The target is a bacterial thioredoxin domain-containing protein.

Target sequence: MTLLHPPLIGACTLALASLLAPMAQAADMGQTAPSFELPGHKGPIQLSAYKGKTVYLDFWASWCGPCKQSFPWMNDMQKRYSSSGLRVIGVNLDQKTDDAKAFLADTPAHFDVAYDPEGKTPKSYGIKGMPTSLLIGPDGKVLMVHQGFKEENRPELEKQIKQALHLKD

Starting binder sequence: DERLRKALKEIDAIVDRYRAKLDALFAKDFPDEEEKERKLDALREKGAAEIDAVERKYGVEDDPKVFPRKLKLFPR

Here is the predicted structure of the unmutated complex.
């Protein structure tokens, strides 16, 4: 009785995007990072435009105290590794973009900033706390997910960046 | 439209109340960092439960503007 047999498994996978278009396309390691196109401080930012680069994607907001601590470090990572193919993108989740701009005036970002005031990205990325950061490889696959930010995290996070860039030191 | 606007107003009020409690707790000195985190999580869970009740009241559980507001209870 293999009548519709395989279809059962297949249907779940194919019910067109509906079935297995994975609900877990949330930012799990090894999966393709969810796409986005958002307004940015220098024009629209599309994740797909960074194919071929290693992306450090950071979700932040002005109301997030720990997010402020990561910005100098992210500026340093962008500065040190951009020539090796690293791009840092900060995705802002403030409902009022003016709050984000006030934050940036006090805490400069030397990396690309995208604004998501309508909340298009957090659910698909599985954001459960702030900040949340992802490392995304040149093929668009998630290499690392890290929640929170503490100074003690910096050495391991930088190691992950270097590994993703195929740098041995 | 009007239901979402009312829901977001109530959710924002809940967030403001719980943020005040969370900020006060963050300001306290705790010798035991794990105990501090447990107290923060208890407040977060209470705040989230109140927000969930508003979502159900207005039928806005899936609206993308609700989820980022809930994240305001979860800085880490």
């Amino acid at each position: 009785m293999t009548l519709l047999h395989p279809p059962l498994i297949g249907a779940c996978t194919l019910a067109l995007a509906s079935l297995l278009a994975p609900m877990a396309q949330a930012a799990d390691m090894g999966q393709t990072a969810p796409s986005f196109e958002l307004p940015g401080h220098k024009g629209p930012i599309q994740l797909s435009a960074y194919k071929g680069k290693t992306v450090y994607l950071d979700f932040w907001a002005s109301w997030c105290g720990p997010c402020k601590q990561s910005f100098p470090w992210m500026n340093d990572m962008q500065k040190r590794y951009s020539s090796s193919g690293l791009r840092v993108i900060g995705v802002n989740l403030d409902q009022k973009t003016d709050d984000a701009k006030a934050f940036l005036a006090d805490t400069p970002a030397h990396f690309d900033v995208a604004y998501d005031p309508e909340g298009k990205t957090p659910k698909s990325y599985g954001i459960k706390g702030m900040p949340t950061s992802l490392l995304i490889g040149p093929d668009g696959k998630v290499l690392m997910v890290h929640q929170g930010f503490k100074e003690e995290n910096r050495p391991e996070l930088e190691k992950q960046i270097k590994q993703a860039l195929h740098l041995k030191d | 439209d009007e239901r979402l606007r009312k829901a977001l107003k109530e959710i924002d009020a809940i967030v403001d109340r719980y943020r005040a409690k969370l900020d006060a707790l963050f300001a306290k000195d705790f010798p035991d960092e794990e105990e501090k985190e447990r107290k923060l999580d208890a407040l977060r869970e209470k705040g989230a439960a109140e927000i969930d009740a508003v979502e159900r009241k207005y039928g806005v559980e899936d609206d993308p503007k609700v989820f980022p507001r809930k994240l305001k209870l979860f800085p880490r």

Every structure and outcome described here is predicted by a model, and no binding has been measured.

The first design applies L71M/P75F to the starting binder and comes out far behind in the prediction. In the baseline, L71 sits in the binder's third helix and rests against the target's W63, I127, K128 and M130, while P75, in the tail that follows, only grazes the target's P66 and M130. The model cannot place the altered binder reliably, so there are no new contacts to read. A more flexible methionine or a much bulkier phenylalanine could each disturb the fit.

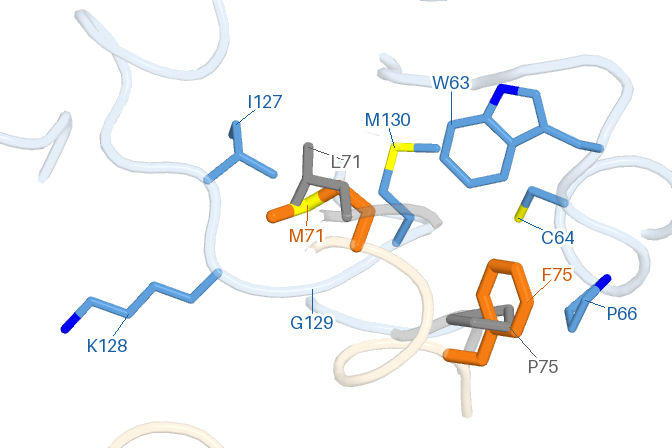
L71M/P75F near target W63, C64, P66 and I127 to M130, with old side chains in gray, new ones in orange and target residues in blue. The close-ups each come from a single predicted structure, whose polar contacts are dashed; the description keeps to bonds found in a majority of the models.

With L8E/F67L, the modelled interaction gets stronger. Binder position 8, in the first helix, makes no lasting contact with the target as either residue. In the third helix, F67 lies against the target's P122, K123 and I127, and the smaller leucine keeps P122 and K123 while giving up I127. Leucine may sit more comfortably here than an aromatic ring, but the contacts do not explain the gain, and L8E could contribute. Both changes enter the baseline.

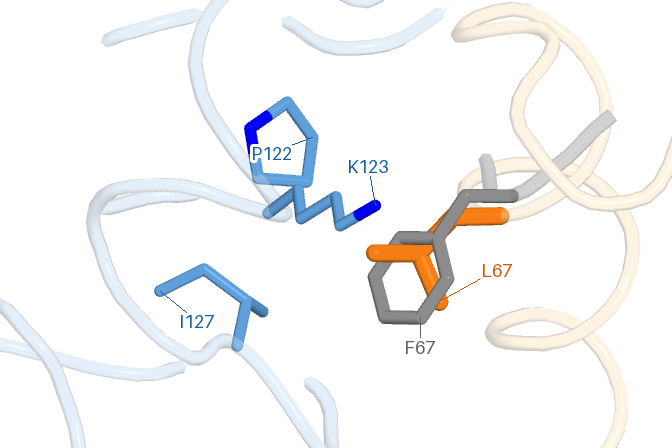
F67L beside target P122, K123 and I127.

F26R/K65Q makes the binder more likely to bind, by the model. Neither residue at position 26, in the first helix, engages the target steadily. In the third helix, K65 forms a salt bridge with the target's E118. Glutamine gives up that charge pair but stays against E118 and hydrogen bonds to the target's Q95 and to the backbone of P117 and E118. The binder's P75 also gains contact with target W63. An amide that both donates and accepts hydrogen bonds plausibly suits this loop, although its effect cannot be separated from that of F26R. Both changes are carried forward.

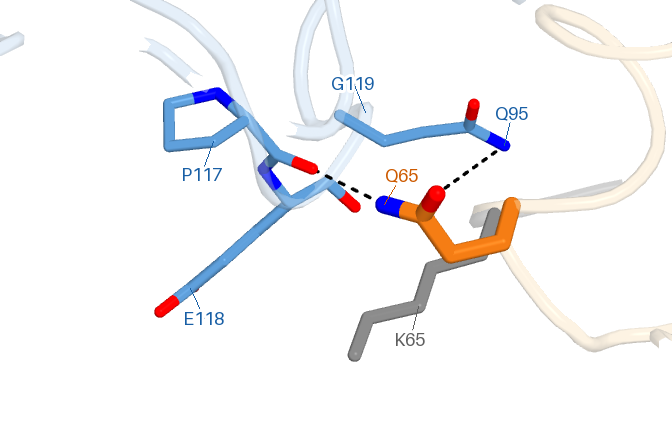
K65Q with target Q95, P117, E118 and G119.

R69P leaves the modelled interaction much weaker. The baseline's R69 leans on the target's Q95, and with proline the model finds no dependable arrangement of the complex. Proline removes the long side chain and also lacks the backbone NH needed for helical hydrogen bonding, so it may distort the third helix as well as lose the contact.

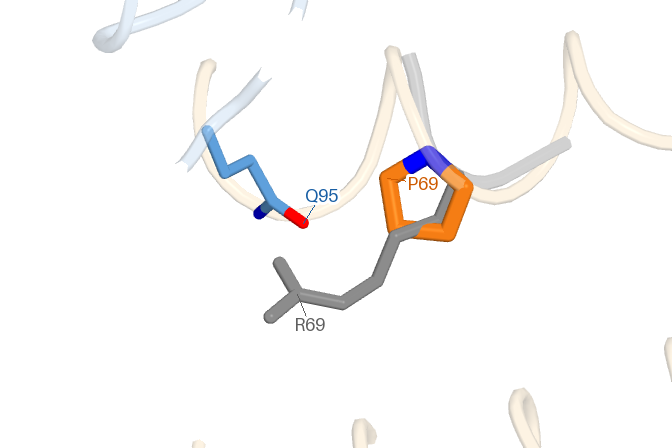
R69P next to target Q95.

P75A comes out about level in the prediction, and the baseline keeps its proline. P75 lies against the target's W63 and P66, whereas alanine touches the target's C64. This tail position apparently accepts either small, nonpolar residue, and the proline ring does not seem essential.

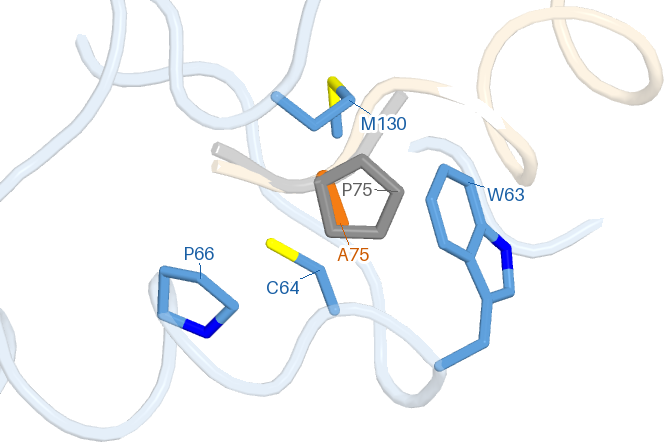
P75A with target W63, C64, P66 and M130.

The design carrying R69N/L71I is far less likely to bind, by the model, and has no reliable placement on the target. Asparagine is shorter than arginine and may not reach the target's Q95. Isoleucine has the same size as leucine but branches next to the backbone, which could fit poorly among the target's W63, I127, K128 and M130. Both new residues also favor helices less than those they replace, and either could be responsible.

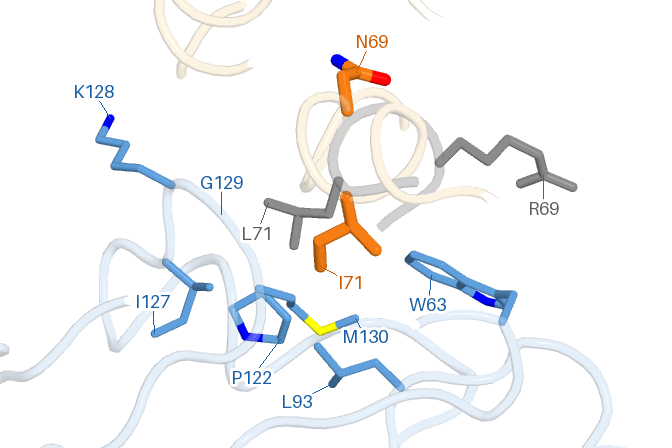
R69N/L71I with target W63, L93, P122 and I127 to M130.

Q65M/L67I comes out behind in the prediction. Methionine still touches the target's Q95 and E118, but without the amide it loses glutamine's hydrogen bonds to Q95 and to the backbone of P117 and E118. Isoleucine meets the target's P122 and K123, as leucine does. Farther along, the binder's R76 loses a backbone hydrogen bond to target F149. The missing polar contacts offer a reasonable explanation, though this design does not isolate them from the change at 67.

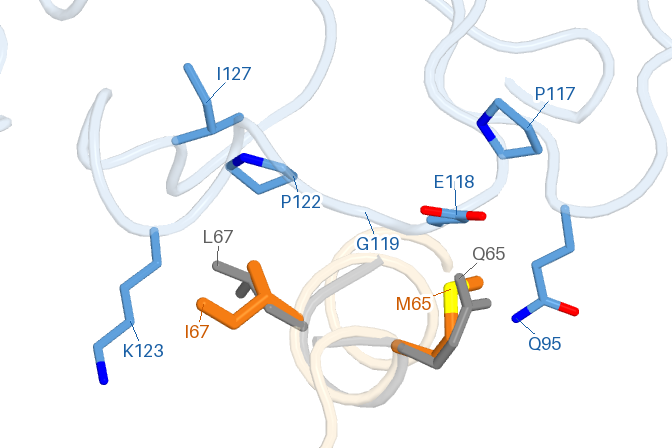
Q65M/L67I with target Q95, P117 to G119, P122, K123 and I127.

Under P64H/L71Y, the modelled interaction gets much weaker, and the binder's position becomes too uncertain to assign contacts. The baseline's P64, early in the third helix, just brushes the target's E118 and G119. Histidine adds bulk there and removes proline's backbone constraint. Tyrosine puts a large ring and a hydroxyl where L71 nestles between the target's W63 and its I127 to M130 loop. Crowding at either site is possible.

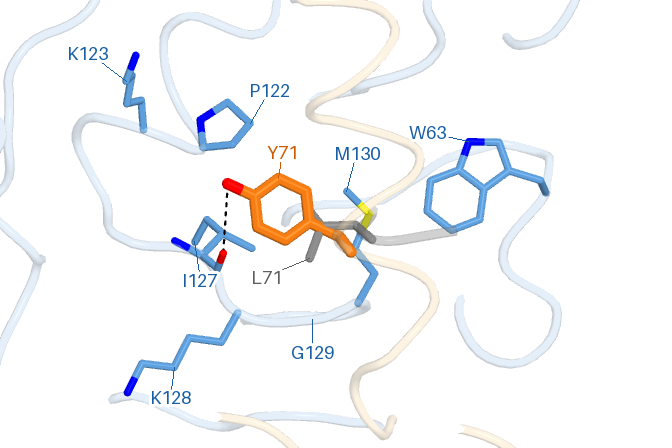
L71Y with target W63, P122, K123 and I127 to M130.

K72G, made alone, falls far behind in the prediction. The baseline's K72 lies against the target's W63, an arrangement in which the hydrocarbon part of a lysine can cover the tryptophan ring. With glycine, the model no longer settles on a bound structure. The likely costs are the loss of that cover and a looser third helix, since glycine allows the backbone much more freedom.

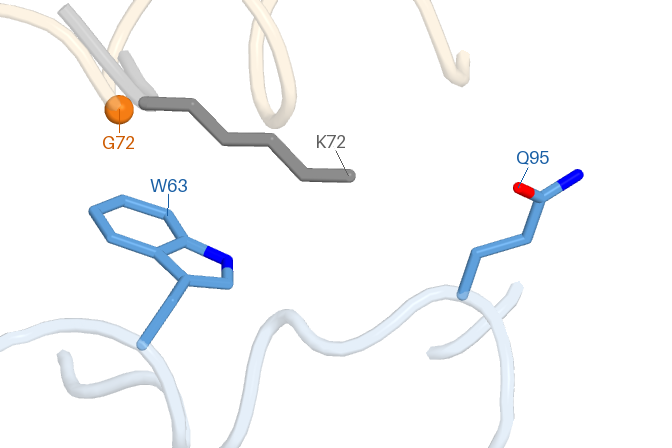
K72G near target W63 and Q95.

By the model, L67V/L71Y is much less likely to bind, and no trustworthy complex emerges. Valine shortens the side chain that reaches the target's P122 and K123, while tyrosine again replaces the leucine against the target's W63, I127, K128 and M130. Tyrosine at 71 has now accompanied a large loss with two different partners, which suggests, without proving, that the site cannot accommodate it.

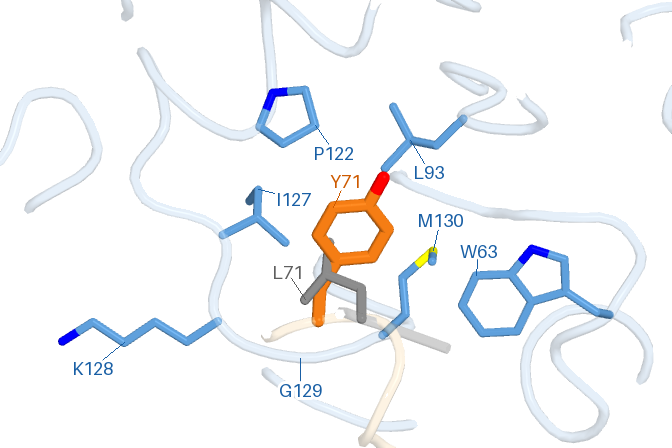
L71Y among target W63, L93, P122 and I127 to M130.

L67I by itself weakens the modelled interaction. Leucine touches the target's P122 and K123, whereas isoleucine here retains only K123. Because isoleucine does keep P122 in Q65M/L67I, that lost contact is probably not the whole explanation, and branching close to the helix backbone may matter too. The result also means that the earlier paired loss need not have come from Q65M.

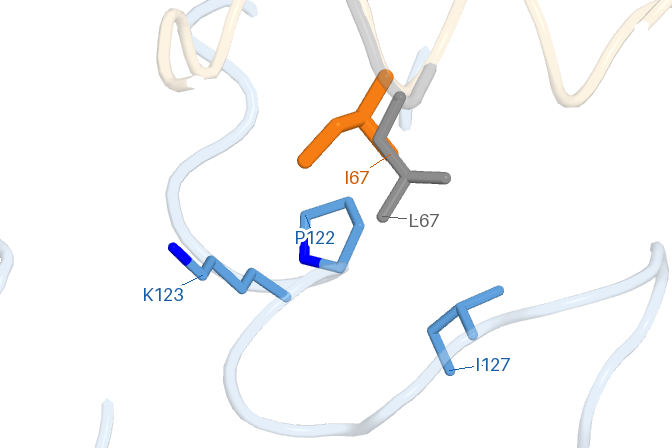
L67I beside target P122, K123 and I127.

The prediction puts Q65K/P68F behind the baseline. Lysine at 65 touches the target's Q95, but it loses glutamine's hydrogen bonds and does not recover the earlier salt bridge to E118. P68, in the third helix, makes only glancing contact with the target's W63, L93, G119 and P122, while phenylalanine presses against W63, L93, D94 and Q95. The fuller packing may fail to repay the lost hydrogen bonds, or the ring may itself be a poor fit.

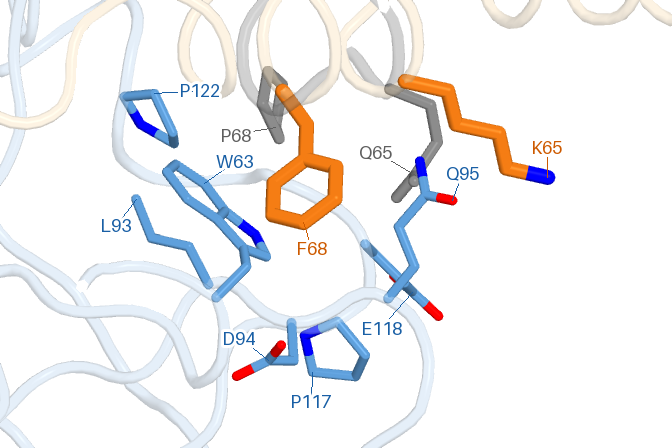
Q65K/P68F with target W63, L93 to Q95, P117, E118 and P122.

With L67V alone, the binder is less likely to bind, by the model. Where leucine rests on the target's P122 and K123, valine only skims P122. It seems too short for this surface, and it shares isoleucine's branching near the backbone. The loss is smaller than with L67V/L71Y, which further implicates the tyrosine in that design.

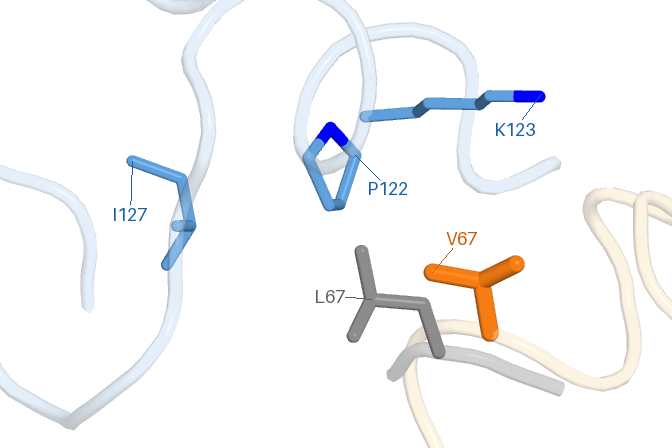
L67V beside target P122, K123 and I127.

P68L comes out ahead in the prediction. Leucine turns proline's glancing contacts into steady packing against the target's L93, Q95 and G119. The binder's L71 also gains contact with target P122, although Q65 no longer lies against target E118. Leucine probably fills space that proline leaves open, and it restores a backbone NH that may steady the helix. This design becomes the baseline.

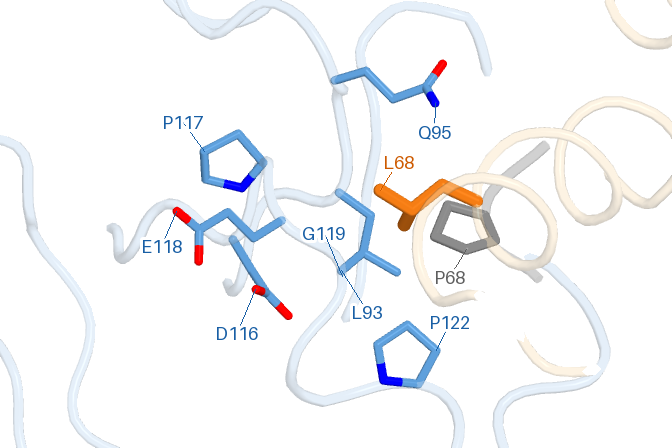
P68L with target L93, Q95, D116 to G119 and P122.

For L68W/K72Q, the modelled interaction is far weaker, and the model cannot position the binder with confidence. Tryptophan may be too large for the space that L68 occupies by the target's L93, Q95 and G119. Glutamine is shorter than lysine and uncharged, so it may cover the target's W63 less well. Their separate effects are unknown.

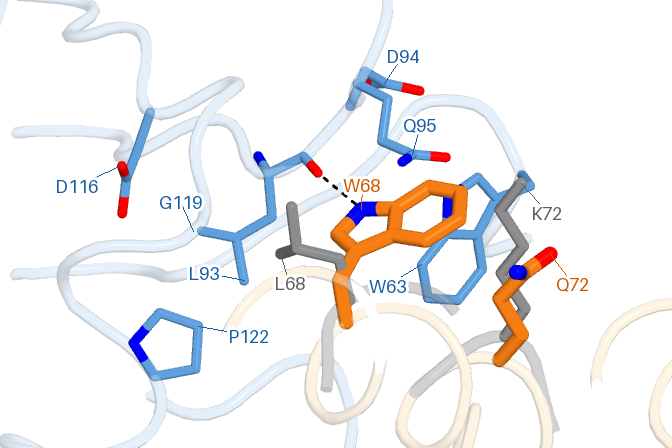
L68W/K72Q with target W63, L93 to Q95, D116, G119 and P122.

F74I/R76T ends up far behind in the prediction. In the baseline, both tail residues form backbone-to-backbone hydrogen bonds with the target's M130. Those bonds disappear, leaving I74 against the target's K128 and G129 and T76 scarcely touching M130. The effect reaches the third helix, where Q65 loses a hydrogen bond to target Q95 and L71 loses target K128 and M130. Side chains evidently can matter even where the bonds are made by the backbone, perhaps by setting how the tail lies.

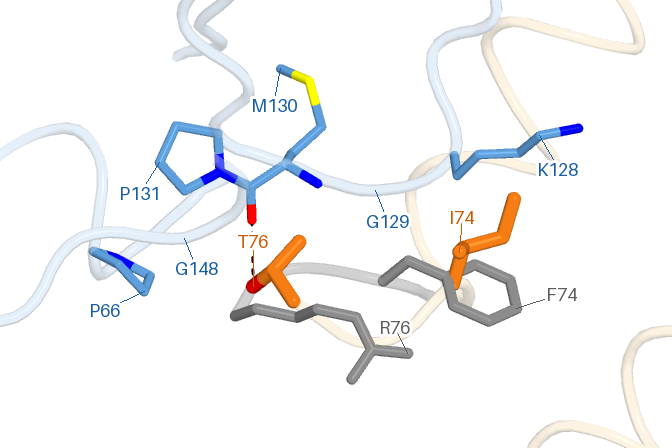
F74I/R76T with target P66, K128 to P131 and G148.

The best design overall is the baseline reached with P68L, which carries L8E/F26R/K65Q/F67L/P68L. It comes out far ahead of the starting binder in the prediction, and the model is confident of its interface.

Final binder sequence: DERLRKAEKEIDAIVDRYRAKLDALRAKDFPDEEEKERKLDALREKGAAEIDAVERKYGVEDDPQVLLRKLKLFPR

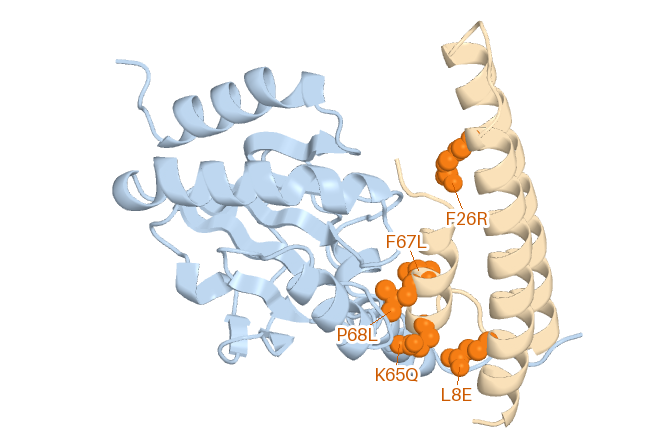
The whole final complex, with the target in pale blue, the binder in pale orange and side chains that differ from the start as orange spheres.

Against this target, the predictions favor an interface carried by the binder's third helix and tail, with a further hydrogen bond from R19 in the first helix to the backbone of target W63. Leucine is favored at three helix positions: 67 against target K123, 68 against target L93, Q95 and G119, and 71 against target W63, P122, I127, K128 and M130. Every design that replaces L71 falls far behind, though always with a second change present. At 65 the predictions favor glutamine, whose amide suits hydrogen bonding to target Q95 and the backbone of P117. They also favor keeping the long side chains of R69 against target Q95 and K72 against target W63, along with F74 and R76, whose backbones pair with target M130. Position 75 tolerates proline or alanine.

The clearest changes to avoid, by the model, are isoleucine or valine at 67, proline at 69 and glycine at 72. Paired changes also argue against aromatic residues at 68, 71 and 75, against replacing P64 with histidine, and against altering both of the tail residues that bond to target M130.